# Mutating a nanobody against Kribbella barstar

The target was barstar (barnase inhibitor) from Kribbella.

Target sequence: MSFLNLPPDWSESPLSDTTLAADVVDLCVSAGDRRLGLFKAIFCDQEDRFRGGVDISLRDRHGQLHLTDCRTVLEPLVAALSDHPDLGVLLALGRPGPESWPAVDNQWAELSADICNEAGVRLLAFYVASADHIRRVEAPVNV

Starting nanobody, numbered sequentially along the chain: QVQLQESGGGLVQPGGSLRLSCAASGTIKLYIDMGWYRQAPGKERELVASISYDGSTKYAESVEGRFTISRDNVKNTLYLQMNSLKPEDTAMYYCRDEILESWGQGTQVTVSS

A model of the two together, with the target as the first chain:
């Protein structure tokens, strides 16, 4: 699945638009990614427009989504982003299992928000892509 | 940081060709604007070619028509095909992630008879 399969000019619209963000996640996290595991980071500018992204394969975890994997994968990326205060990030976890799995989803979203907040990186949203569903996970609000 | 690694440099005669490669390490795939830069001894590092996430490309005037930047999204590898090489193309060549501003370590290209 490629970002080039989206409608023309989609990258000119803000990813703070929750319909667009869900559509982007749905198109860019394939069925195979969801079966095997993928952590996707989508970069955005100060107007929340797409600027690129990073896919990190979780397939060598064999469907076992440990919280330490979240930190291991996300910390180096967020450290790189901390040097670019004009950038934000939208995160998506492609995973097997049920559409709602609070023990995984909430923990990953909360840790991701904590890591981004500690580094001063703006986190737009956290999504989970399961076999047939795209769901936005609410992370704690930064105060 | 995302780690980038270049390869494919070497010694080549004028008029020859080389293909440089750049890949991110490990399990990482980049969907990002990327560039090739070069730095000859005693000179400033200069942009040679760039490719945006959507595949559009730009070239320095000194290499247009001779060099081609491309990306293989399956292999997550950035390429620079360099044809009709000239001695003035001799430099250390670097790939760069244009969003996070990460650099590779470089690969030497030497064009000499």
């Amino acid at each position: 699945m490629s970002f080039l399969n989206l409608p023309p000019d989609w990258s000119e619209s803000p990813l703070s638009d929750t319909t667009l963000a869900a559509d982007v996640v749905d198109l860019c996290v394939s069925a195979g990614d969801r079966r095997l595991g993928l952590f996707k980071a989508i970069f955005c500018d100060q107007e929340d427009r797409f600027r690129g992204g990073v896919d990190i394969s979780l397939r060598d975890r064999h469907g076992q989504l440990h919280l330490t994997d979240c930190r291991t994968v996300l910390e180096p990326l967020v450290a790189a982003l901390s040097d670019h205060p004009d950038l934000g990030v939208l995160l998506a976890l492609g995973r097997p299992g049920p559409e709602s799995w609070p023990a995984v989803d909430n923990q990953w979203a909360e840790l991701s928000a904590d890591i981004c907040n500690e580094a001063g990186v703006r986190l737009l949203a956290f999504y989970v892509a399961s076999a047939d569903h795209i769901r936005r996970v609410e992370a704690p609000v930064n105060v | 940081q995302v780690q980038l690694q270049e390869s494919g440099g070497g010694l080549v005669q004028p008029g020859g060709s080389l293909r440089l490669s750049c890949a991110a390490s490990g399990t990482i795939k980049l969907y990002i604007d990327m560039g090739w830069y070069r730095q000859a001894p005693g000179k400033e590092r200069e942009l040679v070619a760039s490719i945006s996430y959507d595949g559009s490309t730009k070239y320095a005037e000194s290499v247009e028509g001779r060099f081609t930047i491309s990306r293989d999204n399956v292999k997550n590898t950035l390429y620079l095909q360099m044809n009709s090489l000239k001695p003035e193309d001799t430099a250390m060549y670097y790939c760069r992630d244009e969003i996070l501003e990460s650099w590779g370590q470089g690969t030497q290209v030497t064009v000499s008879s």

None of these binders was made or assayed; all structures and binding outcomes were computed.

## Round 1: I28P

With I28P in place, predicted binding was far weaker than for the starting sequence. Binder I28, in CDR1, had only grazed target strand residues V54, D55 and I56, yet the variant could not be placed reliably. Proline restricts the backbone and may have distorted the neighboring hydrogen bonds to that strand.

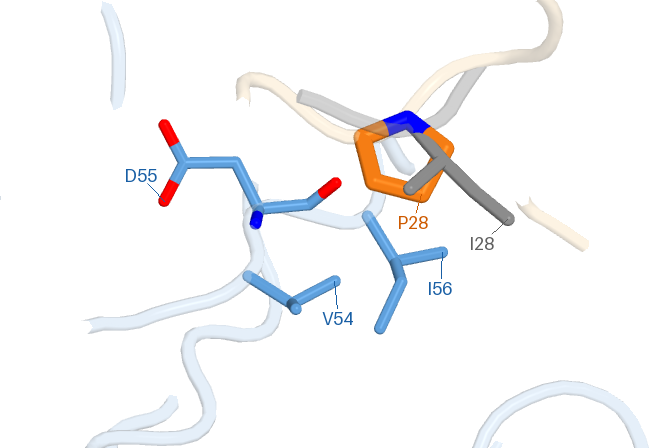
I28P beside target V54, D55 and I56, with the old side chain gray, the new one orange and target residues blue. These views use one predicted model apiece and draw its polar contacts as dashes; only those that persist from model to model count as bonds in the text.

## Round 2: K29R and L100V

By the model's reckoning, the K29R/L100V variant was a far weaker binder than the parent sequence. Binder K29 had formed a backbone hydrogen bond with target D55, while L100 in CDR3 had nestled against target F43, A80 and L81. No dependable complex emerged, and the effects of the two mutations could not be separated.

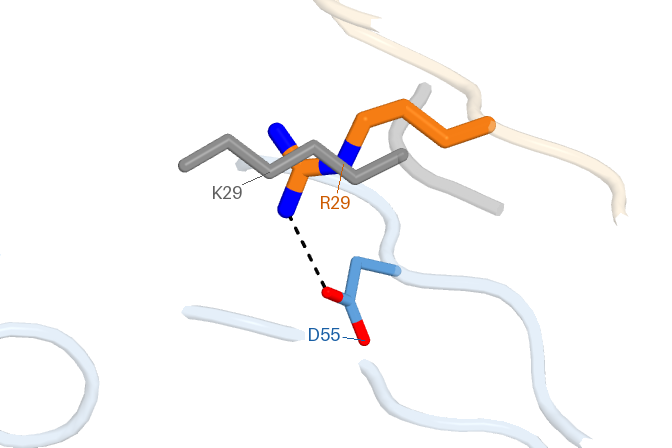
K29R beside target D55.

## Round 3: Y31L

Put simply, Y31L was predicted to make the binder stick far less tightly. The CDR1 tyrosine had rested against target F3, G53 and D55 and made a backbone hydrogen bond with G53. The variant's placement was uncertain, suggesting that leucine could not replace the broad, hydroxyl-tipped ring.

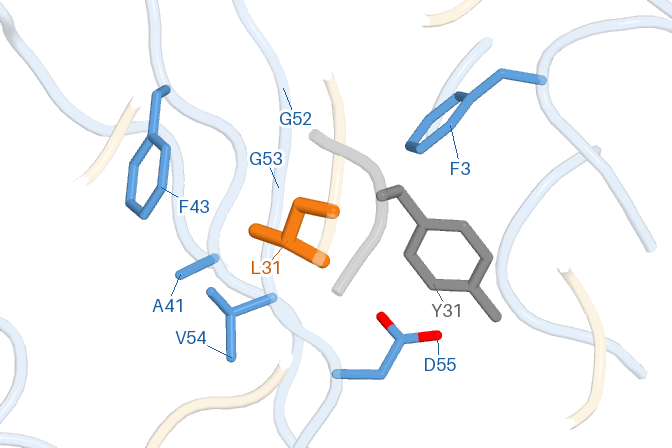
Y31L overlaid on the parent's pose, with target residues including F3, G53 and D55.

## Round 4: L30R

The computed verdict on L30R was strongly detrimental. Binder L30 in CDR1 had made hydrophobic contact with target V54, and the variant had no convincing binding mode. A long, charged side chain probably suited this nonpolar spot poorly.

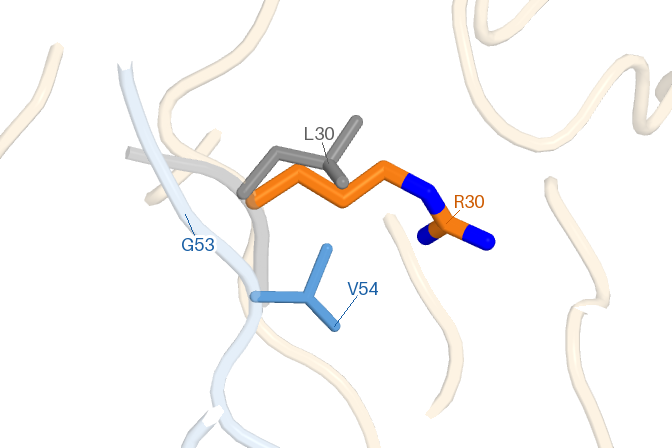
L30R beside target G53 and V54.

## Round 5: D54Y

With D54Y in place, modelled binding was weaker than for the parent sequence. Neither aspartate nor tyrosine at this CDR2 position touched the target consistently, so the contacts did not explain the loss.

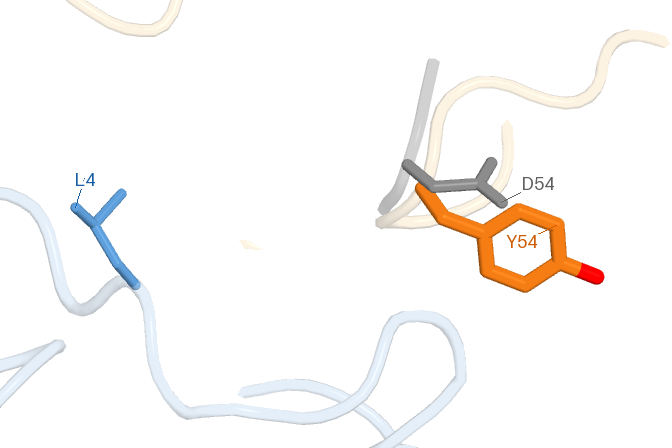
D54Y shown with target L4.

## Round 6: L30V and Y53V

The model rated the L30V/Y53V variant a weaker binder than the parent sequence. Binder V30 lost leucine's contact with target V54 and only brushed G53. In CDR2, binder V53 still met target F50 but lacked tyrosine's hydrogen bond to target S11. The shorter reach of either valine could have been responsible.

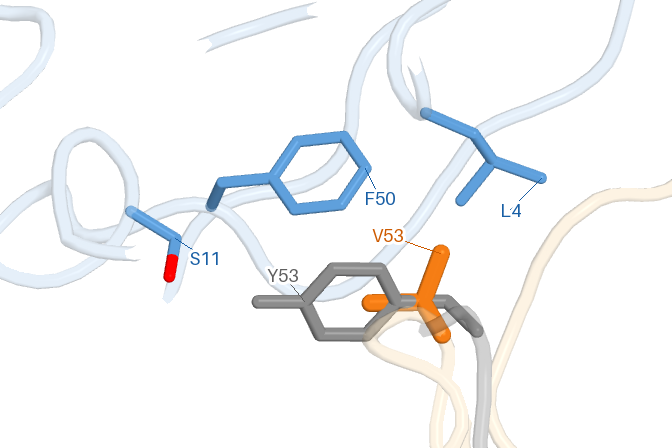
Y53V with target L4, S11 and F50.

## Round 7: Y53L

Y53L was predicted to make the binder stick more tightly. Leucine also gave up the hydrogen bond to target S11, but it kept the contact with F50 and reached L4. Elsewhere, binder Y31 gained contact with target S2, and framework residue N73 with target L4. Bridging two hydrophobic residues apparently outweighed the lost polar bond. This variant became the parent sequence.

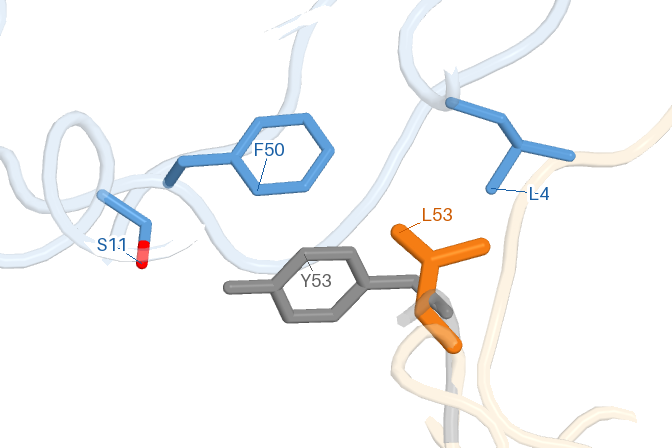
Y53L with target L4, S11 and F50.

## Round 8: Y31F and L53P

The computed effect of Y31F with L53P was severely detrimental, and no reliable complex was found. Phenylalanine removed the hydroxyl from a residue that had lain against target S2, F3, G53 and D55. Proline replaced the leucine spanning target L4 and F50 and may have bent CDR2. Neither mutation was tried alone, so neither could be singled out.

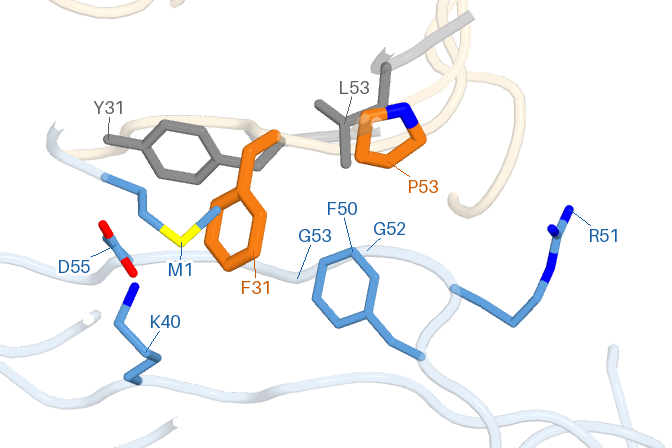
Y31F and L53P with target residues including F50, G53 and D55.

## Round 9: L100D

With L100D in place, predicted binding was far weaker than for the parent sequence. Binder L100 had covered target F43 on a strand and A80 and L81 on a helix. The variant could not be positioned with confidence, plausibly because burying a carboxylate in this hydrophobic patch would be costly.

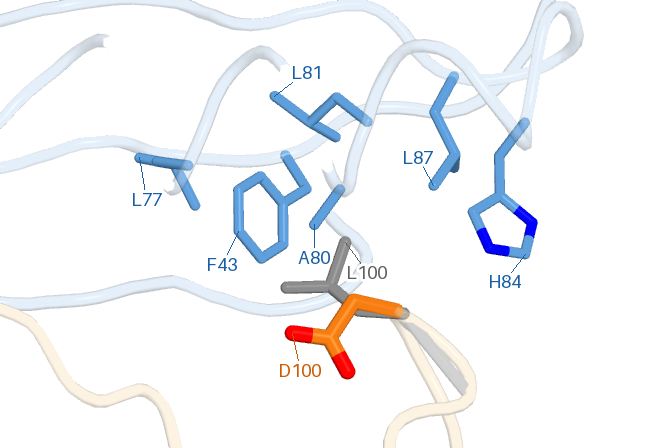
L100D overlaid on the parent's pose, with target residues including F43, A80, L81 and H84.

## Round 10: K29H

By the model's reckoning, the K29H variant bound more weakly than the parent sequence. The backbone hydrogen bond to target D55 survived, and binder I32 even gained contact with target G53, so the contacts offered no clear cause. Lysine's positive charge may have been useful near the acidic D55.

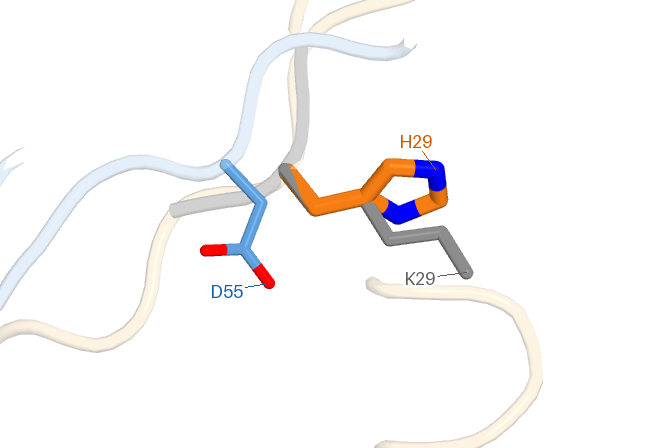
K29H beside target D55.

## Round 11: L100M

In short, L100M was expected to make the binder hold far less tightly. Leucine's contacts with target F43, A80 and L81, and its backbone hydrogen bond to H84, gave way to an uncertain arrangement. Since methionine is also nonpolar, the site seemed to require a particular shape as well as hydrophobicity.

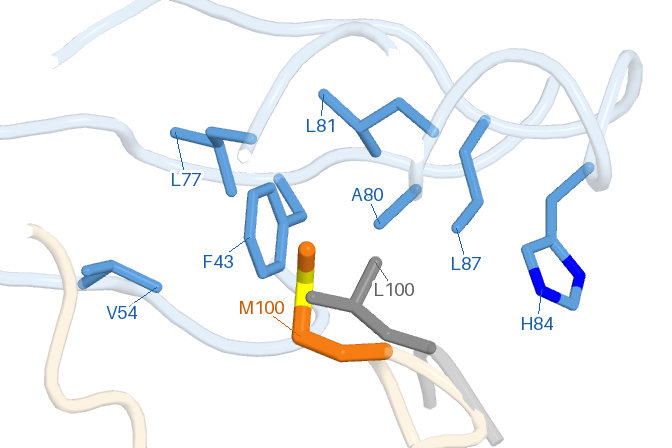
L100M overlaid on the parent's pose, with target residues including F43, A80, L81 and H84.

## Round 12: I99L

The computed verdict on I99L was beneficial. In the parent sequence, I99 in CDR3 had only skimmed target F43, R51, H84 and L87, whereas leucine settled against F43, R51 and L87. Moving the branch one carbon farther from the backbone probably improved the fit without adding bulk. I99L joined Y53L in the parent sequence.

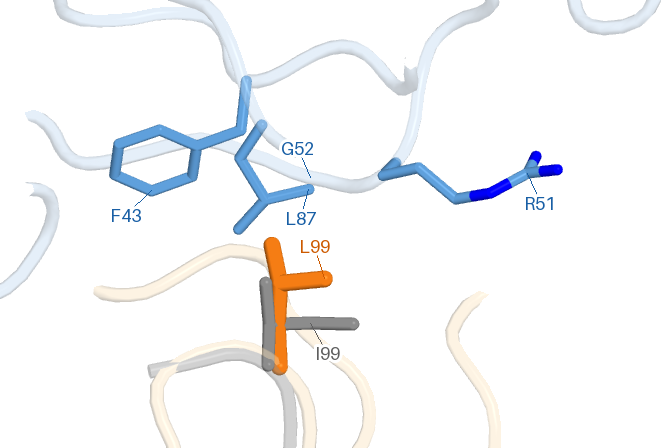
I99L with target F43, R51, G52 and L87.

## Round 13: K29E and Y31S

With K29E and Y31S in place, modelled binding was far weaker than for the parent sequence, and the binder's position was unresolved. Glutamate introduced a negative charge where lysine had adjoined target D55. Serine replaced a tyrosine that had covered target G53 and D55 and by now also hydrogen-bonded to D55. Charge repulsion, lost packing or both could have contributed.

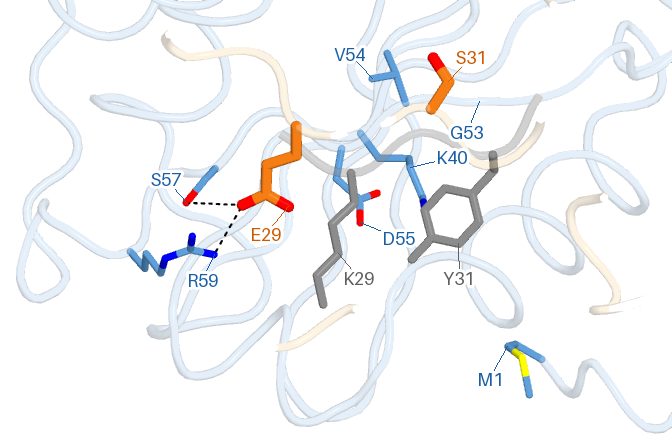
Y31S and K29E with target residues including G53, V54 and D55.

## Round 14: I28N and L99A

The model judged the I28N/L99A variant a far weaker binder than the parent sequence and gave no trustworthy complex. Alanine was probably too short to reproduce leucine's contacts with target F43, R51 and L87. However, the polar asparagine near target V54 and I56 could also have mattered.

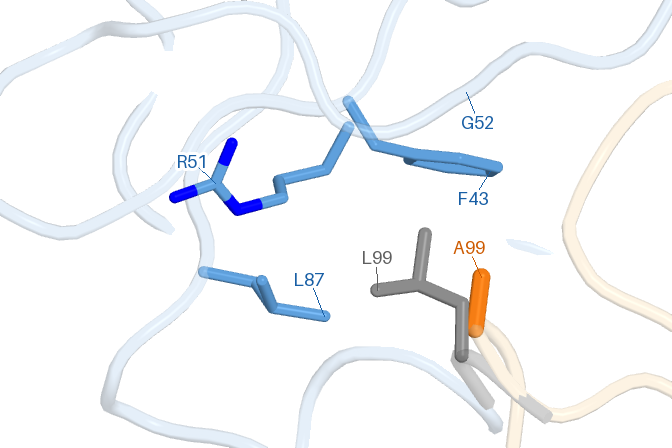
L99A overlaid on the parent's pose, with target F43, R51, G52 and L87.

## Round 15: I28V and I32V

Together, I28V and I32V were predicted to make the binder stick more tightly. Each shortened a CDR1 side chain by one carbon. Binder V28 grazed target V54, D55 and I56 as isoleucine had, while V32 lost contact with target F43 and lightly touched G52 and G53. These contacts did not account for the gain, and neither mutation could be credited alone. Both were carried into the parent sequence.

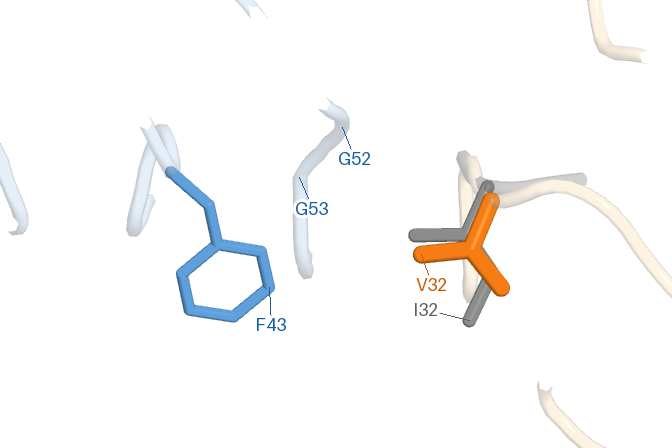
I32V with target F43, G52 and G53.

## Round 16: L100F

The computed effect of L100F was detrimental. Phenylalanine kept the contacts with target F43 and L81 and also pressed against A80 and H84, but the backbone hydrogen bond to H84 disappeared. Binder L30 also lost contact with target V54, as did binder E101 with target H84. The larger ring may have fitted only by displacing other parts of the interface.

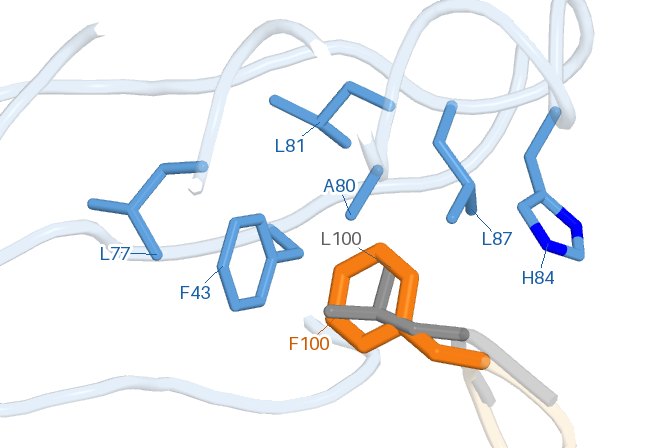
L100F with target residues including F43, A80, L81 and H84.

## Round 17: Y31N and E101G

With Y31N and E101G in place, predicted binding was weaker than for the parent sequence. Binder N31 retained the backbone bond and packing with target G53 but lost F3 and D55. In CDR3, G101 scarcely reached target H84, against which glutamate had rested. A new backbone hydrogen bond between binder Q1 and target P76 apparently did not compensate, though each mutation's share remained unknown.

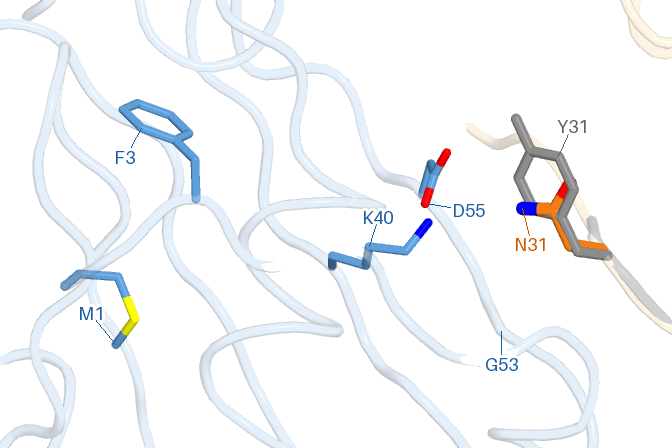
Y31N with target residues including F3, G53 and D55.

## The final design and the target's preferences

The best design carried I28V, I32V, Y53L and I99L. It was predicted to bind far better than the starting nanobody, with a confidently modelled interface.

Final sequence: QVQLQESGGGLVQPGGSLRLSCAASGTVKLYVDMGWYRQAPGKERELVASISLDGSTKYAESVEGRFTISRDNVKNTLYLQMNSLKPEDTAMYYCRDELLESWGQGTQVTVSS

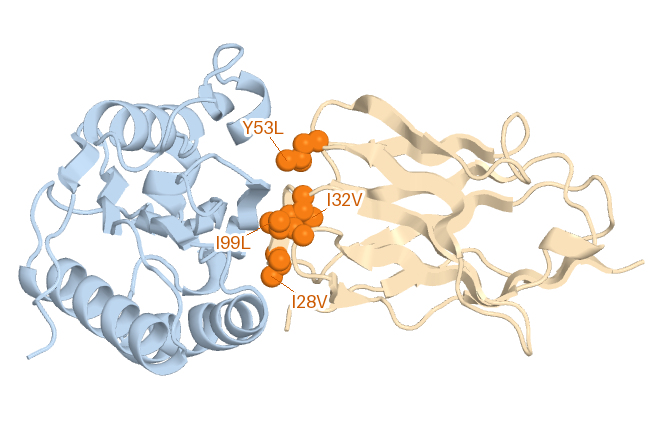
The final complex, with the target pale blue, the binder pale orange and side chains that differ from the start as orange spheres.

The predictions favored a CDR1 that paired with a target strand, through backbone hydrogen bonds from binder T27, K29 and Y31 to target S57, D55 and G53, respectively. Side chains mattered there too: lysine was preferred at 29, leucine at 30 against target V54, and tyrosine at 31 against target F3, G53 and D55. Valines at 28 and 32 were favored as a pair.

Beyond that strand, the predictions favored three binder leucines: L53 against target F50, L99 against target F43, R51 and L87, and L100 against target F43 and L81. Binder N73 on target L4 and binder E101 on target H84 completed the interface.

The predictions argued against proline at binder position 28, histidine at 29, arginine at 30, smaller side chains at 31 and tyrosine at 54. At position 100, they disfavored aspartate and even the nonpolar methionine and phenylalanine. This target appeared to want an undisturbed backbone pairing, flanked by hydrophobic side chains of closely matched size and branching.